# Nanobody interface with a bacterial SnoaL-like domain-containing protein

Target, a bacterial SnoaL-like domain-containing protein: MEAVNKQLLRHVYGEISKGNVQPLLDSLADDVEWTIIGSTALSGTSRGKQEVIDKLLKPIRARLADGPIVFQPERFIAEGEYVVMQAKGRATALSGKPYNNTYCIVCRIVDGKVKEMIDYVDTELITTALGA

Starting nanobody (VHH): QVQLQESGGGLVQAGGSLRLSCAASGRTSSIFKMGWFRQAPGKEREFVATVFDGFDIAVYADFVKGRFTLSRDNAKNMVYLQMNSLKPEDTAVYYCGASKSPAGYRKPSDYNYWGQGTQVTVSS

Predicted complex (target, then binder):
Amino acid sequence: MEAVNKQLLRHVYGEISKGNVQPLLDSLADDVEWTIIGSTALSGTSRGKQEVIDKLLKPIRARLADGPIVFQPERFIAEGEYVVMQAKGRATALSGKPYNNTYCIVCRIVDGKVKEMIDYVDTELITTALGA
Amino acid sequence: QVQLQESGGGLVQAGGSLRLSCAASGRTSSIFKMGWFRQAPGKEREFVATVFDGFDIAVYADFVKGRFTLSRDNAKNMVYLQMNSLKPEDTAVYYCGASKSPAGYRKPSDYNYWGQGTQVTVSS
């Protein structure tokens, strides 16, 4: 199952990079918890699909000028229910500044659904590029 | 889109065996998973087993307990469910399901395409 779980994340982030968030939404458990680390305006834990949409996905998309964040996965590590993806992102903020964050995303997958997700990212870049 | 056709159902005595087949046709190249569900009278459709495209991995419901084996043709057009040591409790309509999504596998809502079903009846 570890290999199948890696493929789930690879597919989800590949589709996000094309502007298609539906595979991500389909992958979330109803009781998902998604955390962005730090104390930025985007930081905190969203609980349940609707909160993820309203407090995480929409606010990020609203701060981007052009297309979606394009993710370039660099490494997948899996053990049991957990998959870790290291990736680079490319995007443009509303100001025209680059938003090219670095991601270490820790994900727990149960029965093919994402139960937990934690984004370890450059939080200073969130503030300086995507700030309010 | 994708059409699924089951075959191989029938009447068998307890302890017997049946092999179910599911043929996929249409736009099959993007199917991520194919599997079997069953529905007994008065019950909801329940998960039996699923295989994942490109992986040598099958997952089974707990009640299977090694009695059933799911296999897939490498051309990705056929899935087979070998059912051994059949019990009267296995009597149900067996449905083949498929999905292009890698998300989930245990619920009927995790699948987009369904066959018409094939009846399996196990007599005591």

The site includes the target's N-terminal Met1 and first helix (Ala3, Val4, Gln7, Leu8, His11), helical Asp26 and Ser27, and a loop (Asp111, Gly112) leading into a strand at Lys113. The nanobody's CDR1 and CDR2 meet the N-terminal region, while CDR3 reaches from the first helix to the loop. Numbering is sequential along each chain, and residues below are the nanobody's unless marked as the target's. All structures and outcomes here are computed predictions, and none comes from an assay.

## The target loop and N-terminus

Step 1, G104S, is predicted to destabilize the complex greatly. Gly104 makes a backbone-to-backbone hydrogen bond with target Gly112, whereas the serine variant cannot be placed reliably on the target. Such a close approach probably needs glycine's small size or its backbone freedom.

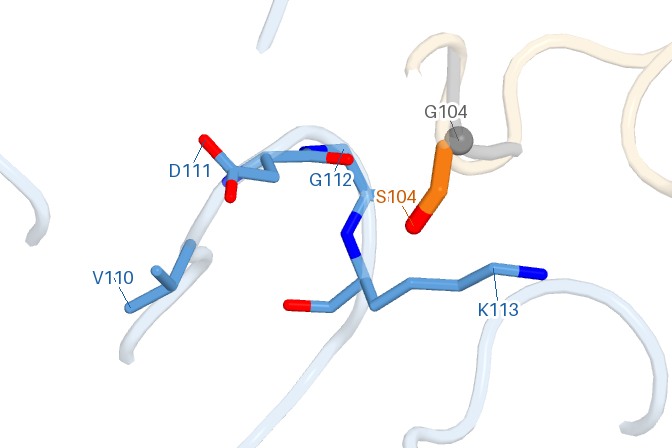
G104S overlaid on the earlier pose near target Asp111, Gly112 and Lys113, with the old residue gray, the new side chain orange and target residues blue. Only one of the repeated predictions is pictured each time, with dashes for its possible hydrogen bonds; a bond that most other predictions lack is treated as absent in the text.

In step 2, F52T+V59L+D110R is predicted to be strongly destabilizing. Beforehand, Phe52 rests against target Met1 and Val4, Val59 touches target Met1, and Asp110 forms a salt bridge with target Lys113. No dependable binding mode remains. Lost hydrophobic cover and a positive charge facing lysine are both plausible causes.

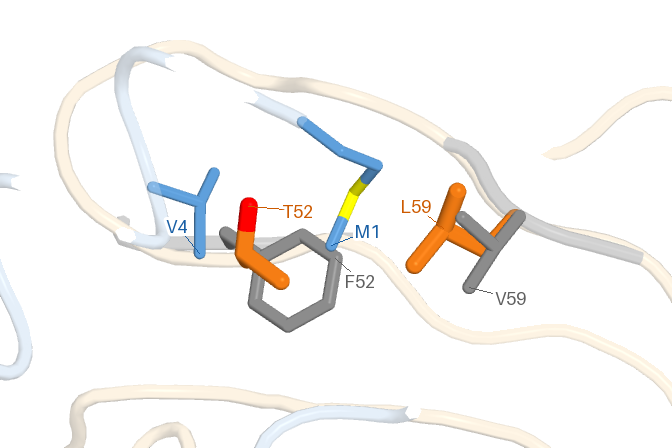
F52T+V59L overlaid on the earlier pose, beside target Met1 and Val4.

Step 3 makes A58T+Y105I, with a large predicted loss of complex stability. Ala58 in CDR2 has no steady target contact, while Tyr105 lies against target Met1 and Asp111 and hydrogen-bonds to the latter. The variant's placement is uncertain, and this step alone cannot separate the two swaps.

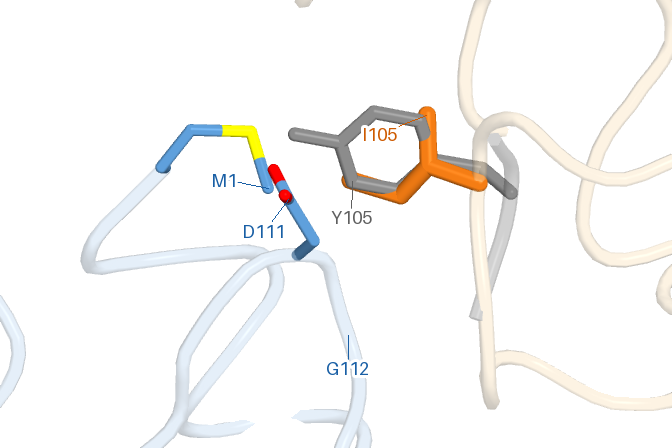
Y105I with target Met1, Asp111 and Gly112.

Step 4, D53L+I57V+Y105I, is predicted to stabilize the complex, and all three swaps carry forward. In CDR2, Val57 sits against target Met1 and Val4, which Ile57 only grazes, and position 53 has no steady contact before or after. Ile105 gives up target Met1 but stays against target Asp111, now with a hydrogen bond between backbones. No single swap can take the credit. Isoleucine is evidently acceptable here, however, which suggests that the trouble in step 3 involves A58T.

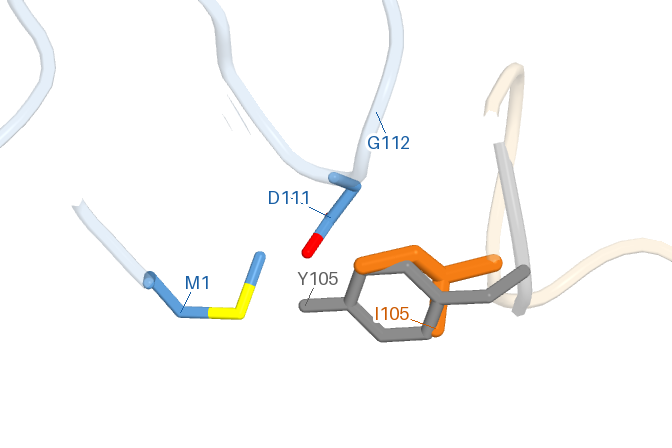
Y105I, as made in step 4, with target Met1, Asp111 and Gly112.

## The face of the first helix

For step 5, P102F+I105Y, the prediction is a far less stable complex than the best design so far. Phe102 keeps proline's contacts with target Leu8 and His11 and adds target Gln7. Tyr105 touches target Met1, Asp111 and Gly112 but lacks isoleucine's backbone hydrogen bond. Elsewhere, Phe32 shifts from target Val4 and Gln7 to target His11, Phe52 loses target Met1, and Ala103 gains target Asp26. The two rings may push the nanobody into a poorer fit despite the new contacts.

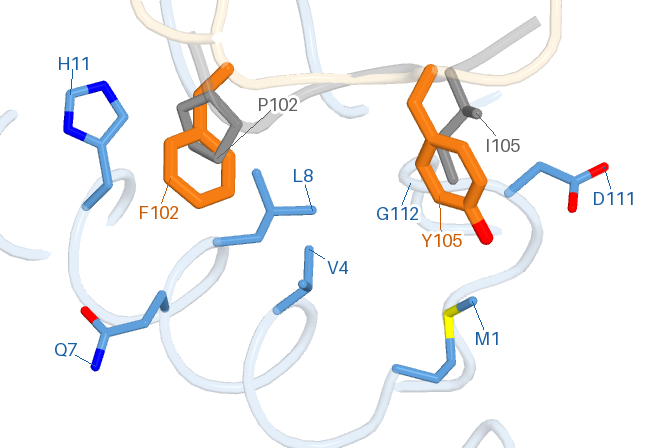
P102F+I105Y with target Met1, Gln7, Leu8, His11, Asp111 and Gly112.

F32L, the CDR1 swap of step 6, is predicted to destabilize the complex sharply. Phe32 covers target Val4 and Gln7, while leucine only brushes the glutamine. Hydrophobicity alone seems insufficient here, and the ring's reach and flat face probably matter.

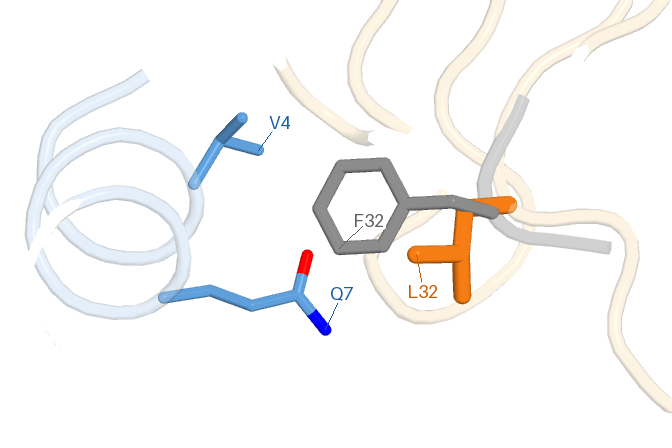
F32L beside target Val4 and Gln7.

Step 7 brings P102F+I105P and a large predicted destabilization. The contacts of Pro102 with target Leu8 and His11, and of Ile105 with target Asp111, give way to an unresolved binding mode. Proline restricts the backbone and has no amide hydrogen to donate, so removing one and adding another may reshape CDR3.

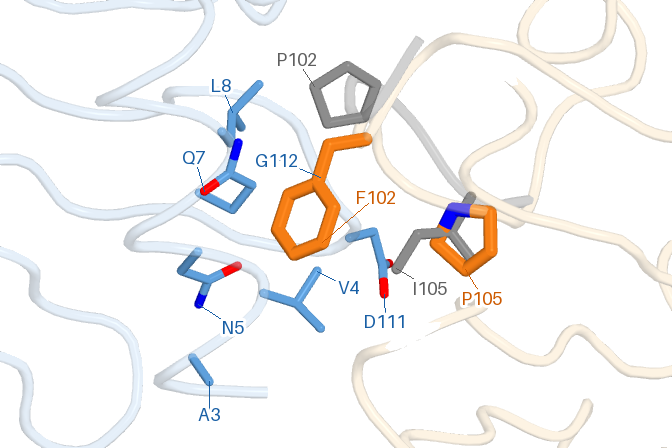
P102F+I105P overlaid on the earlier pose, near target Val4, Gln7, Leu8, Asp111 and Gly112.

With F52P+F55Y+R106N in step 8, the complex is predicted to be much less stable. In the best design so far, Phe52 meets target Met1 and Val4, Phe55 meets target Ala3, Val4 and Gln7, and Arg106 forms a salt bridge with target Asp111. The variant finds no convincing position. Asparagine cannot supply the charge, and proline may distort CDR2.

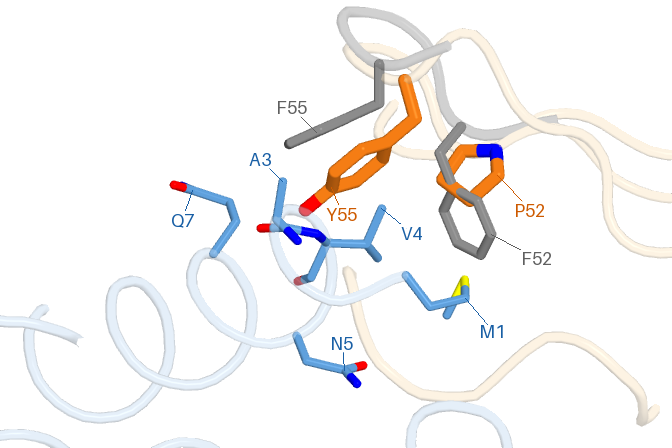
F52P+F55Y overlaid on the earlier pose, near target Met1, Ala3, Val4 and Gln7.

Step 9, G54R in CDR2, is predicted to stabilize the complex and is kept. Gly54 has no steady contact, and arginine just reaches target Gln7. Meanwhile Phe32 loses target Val4, and Arg106 stops packing against target Asp111 while keeping the salt bridge. These contacts do not explain the gain.

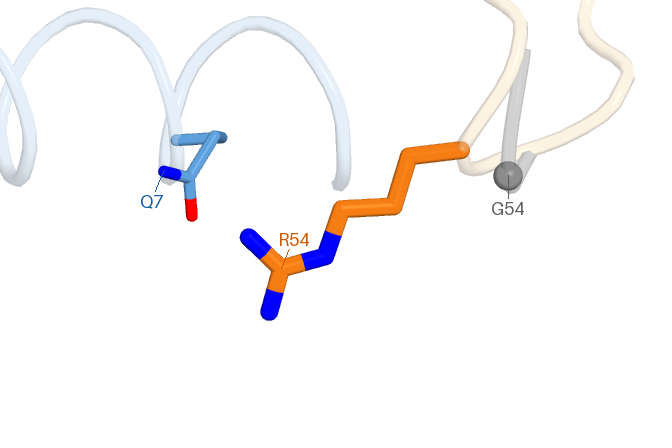
G54R beside target Gln7.

## CDR3 around target Ser27 and His11

In step 10, F52V+A103L+R106T is predicted to destabilize the complex severely. The swaps shrink the side chain covering target Met1 and Val4, enlarge the one against target Ser27, and remove the charge paired with target Asp111. Any of these could explain why the variant cannot be positioned with confidence.

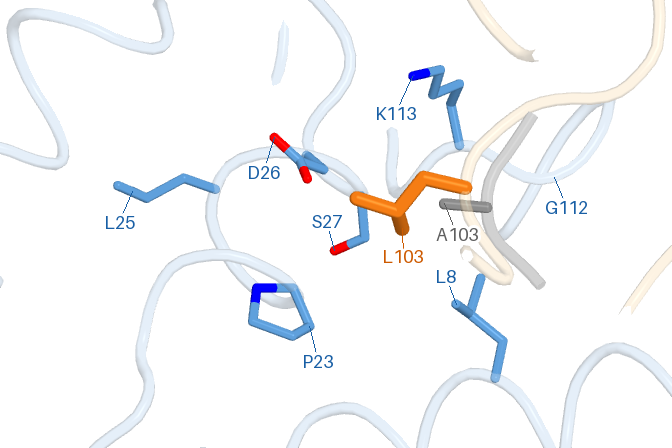
A103L overlaid on the earlier pose, near target Leu8, Asp26, Ser27 and Lys113.

Step 11, P102Y+R106H, gives a steep predicted drop in complex stability. Compact Pro102 fits against target Leu8 and His11, and Arg106 pairs with target Asp111, but the variant has no reliable arrangement. Tyrosine may crowd the helix, while histidine, shorter and mostly neutral, is probably a poor substitute in the salt bridge.

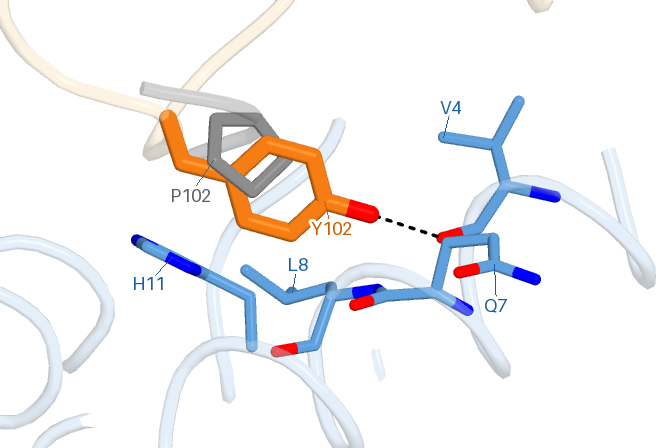
P102Y with target Val4, Gln7, Leu8 and His11.

The A103N+G104K pair of step 12 is predicted to destabilize the complex greatly. Ala103 touches target Ser27 and Gly104 bonds to the backbone of target Gly112, whereas the variant's contacts cannot be assigned. As in step 1, a side chain at 104 may be the obstacle, though asparagine could contribute.

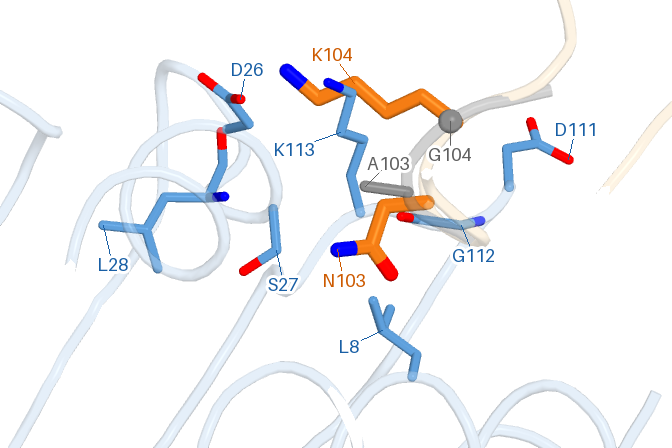
A103N+G104K overlaid on the earlier pose, near target Asp26, Ser27, Asp111 and Gly112.

## The patch at target Ala3, Val4 and Gln7

Step 13, F32M+F55Y+A103T, is predicted to destabilize the complex. Tyr55 keeps phenylalanine's contacts with target Ala3, Val4 and Gln7, and Thr103 keeps alanine's with target Ser27. Met32, however, only skims target Gln7, where Phe32 sits closely. This echoes step 6 and points to the missing ring, although the swap is not isolated.

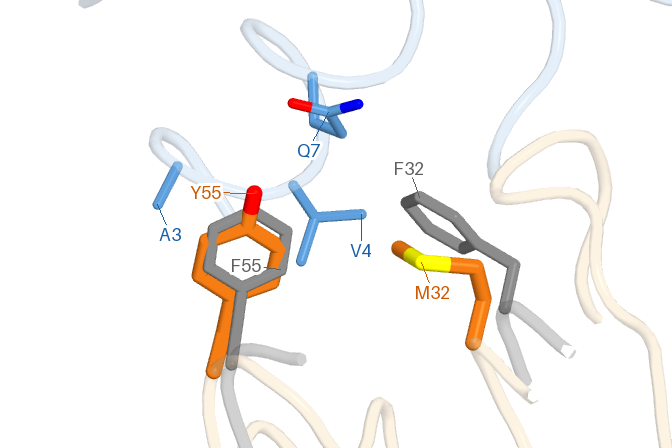
F32M+F55Y with target Ala3, Val4 and Gln7.

For F55S+A103R, step 14, the predicted destabilization is large. Serine offers little surface to replace Phe55 on the target's first helix, and arginine may be too bulky for alanine's place against target Ser27. No trustworthy pose emerges to distinguish these explanations.

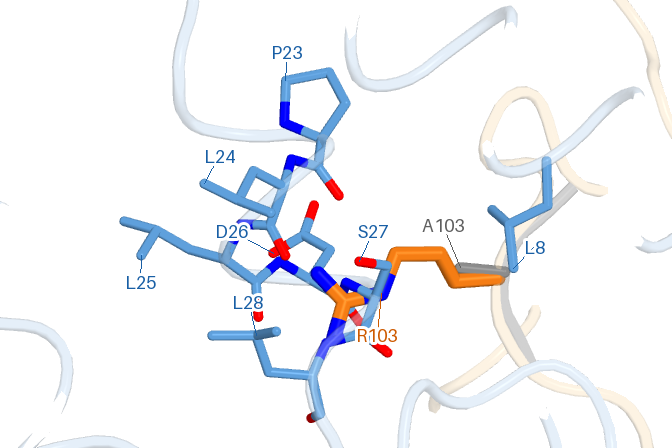
A103R overlaid on the earlier pose, near target Leu8 and Pro23 through Leu28.

In step 15, F55V+K100V is predicted to stabilize the complex, and both swaps carry forward. Val55 retains target Ala3, Val4 and Gln7, so this patch does not appear to require a ring. Position 100 in CDR3 has no steady contact either way. Elsewhere, Phe32 gains target His11, Pro102 gains target Gln7, and target Met1 passes from Phe52 to Ile105, which loses its backbone hydrogen bond with target Asp111. The nanobody may settle into a better fit through either swap or both.

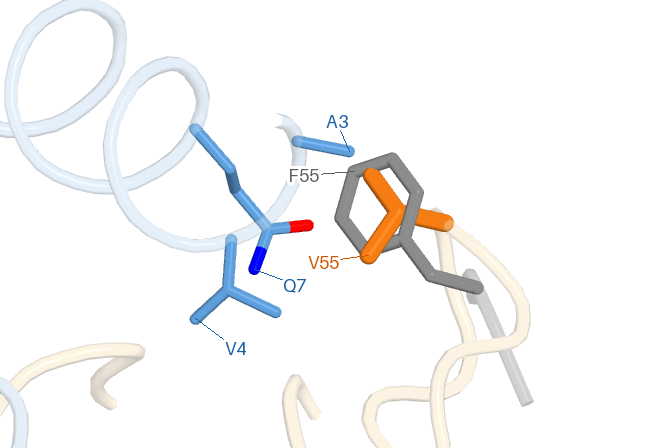
F55V with target Ala3, Val4 and Gln7.

## CDR3 against target Asp111 and Gly112

Step 16, F52V+G104T, is predicted to leave the complex far less stable. Phe52 covers target Val4 and Gly104 bonds to target Gly112, but the variant has no well-defined placement. Every variant altered at either position behaves this way, so both swaps are suspect.

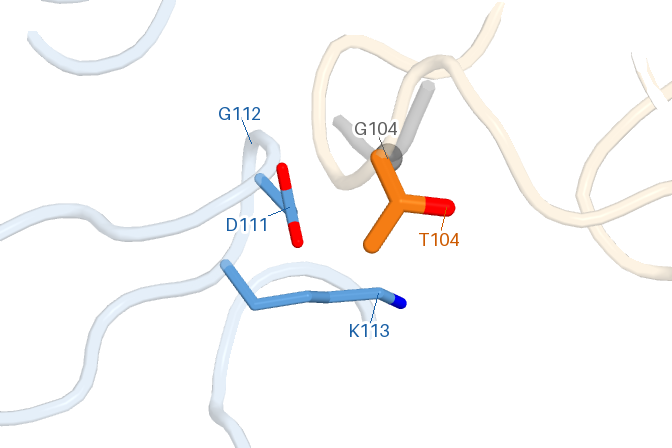
G104T overlaid on the earlier pose, near target Asp111, Gly112 and Lys113.

I105R, in step 17, is predicted to destabilize the complex. Ile105 touches target Met1, Asp111 and Gly112. Arginine keeps only the aspartate and forms no salt bridge with it, though Val59 picks up target Met1. Close packing seems more useful at 105 than another positive charge.

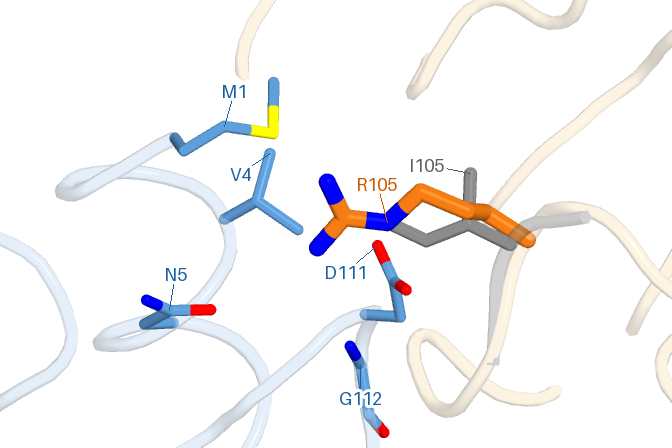
I105R with target Met1, Val4, Asp111 and Gly112.

## The whole interface

The overall best design comes from step 15 and carries D53L+G54R+F55V+I57V+K100V+Y105I. Its interface is modelled with confidence, and its complex is predicted to be far more stable than the starting one.

Final nanobody: QVQLQESGGGLVQAGGSLRLSCAASGRTSSIFKMGWFRQAPGKEREFVATVFLRVDVAVYADFVKGRFTLSRDNAKNMVYLQMNSLKPEDTAVYYCGASVSPAGIRKPSDYNYWGQGTQVTVSS

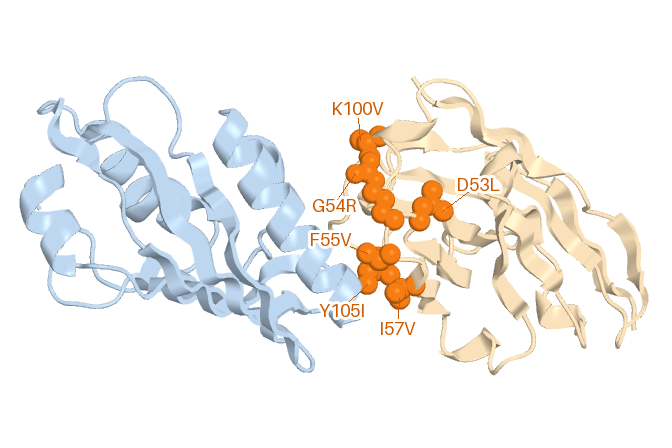
The final complex, with the target pale blue, the nanobody pale orange and side chains that differ from the start as orange spheres.

The predictions favor nonpolar cover for the target's first helix: an aromatic Phe32 on target Gln7 and His11, Phe52 and Val57 on target Val4, Val55 across target Ala3, Val4 and Gln7, and compact Pro102 on target Gln7, Leu8 and His11. Further along CDR3, they favor small Ala103 against target Ser27, Gly104 for the backbone bond to target Gly112, aliphatic Ile105 between target Met1 and the loop, and positive Arg106 opposite target Asp111. Arg54 also helps, for reasons its contacts leave unclear.

Single swaps argue most directly against serine at 104, leucine at 32 and arginine at 105. Combined swaps suggest, less certainly, avoiding any other side chain at 104, rings at 102, bulk at 103, serine at 55, and the loss of Phe52 or Arg106.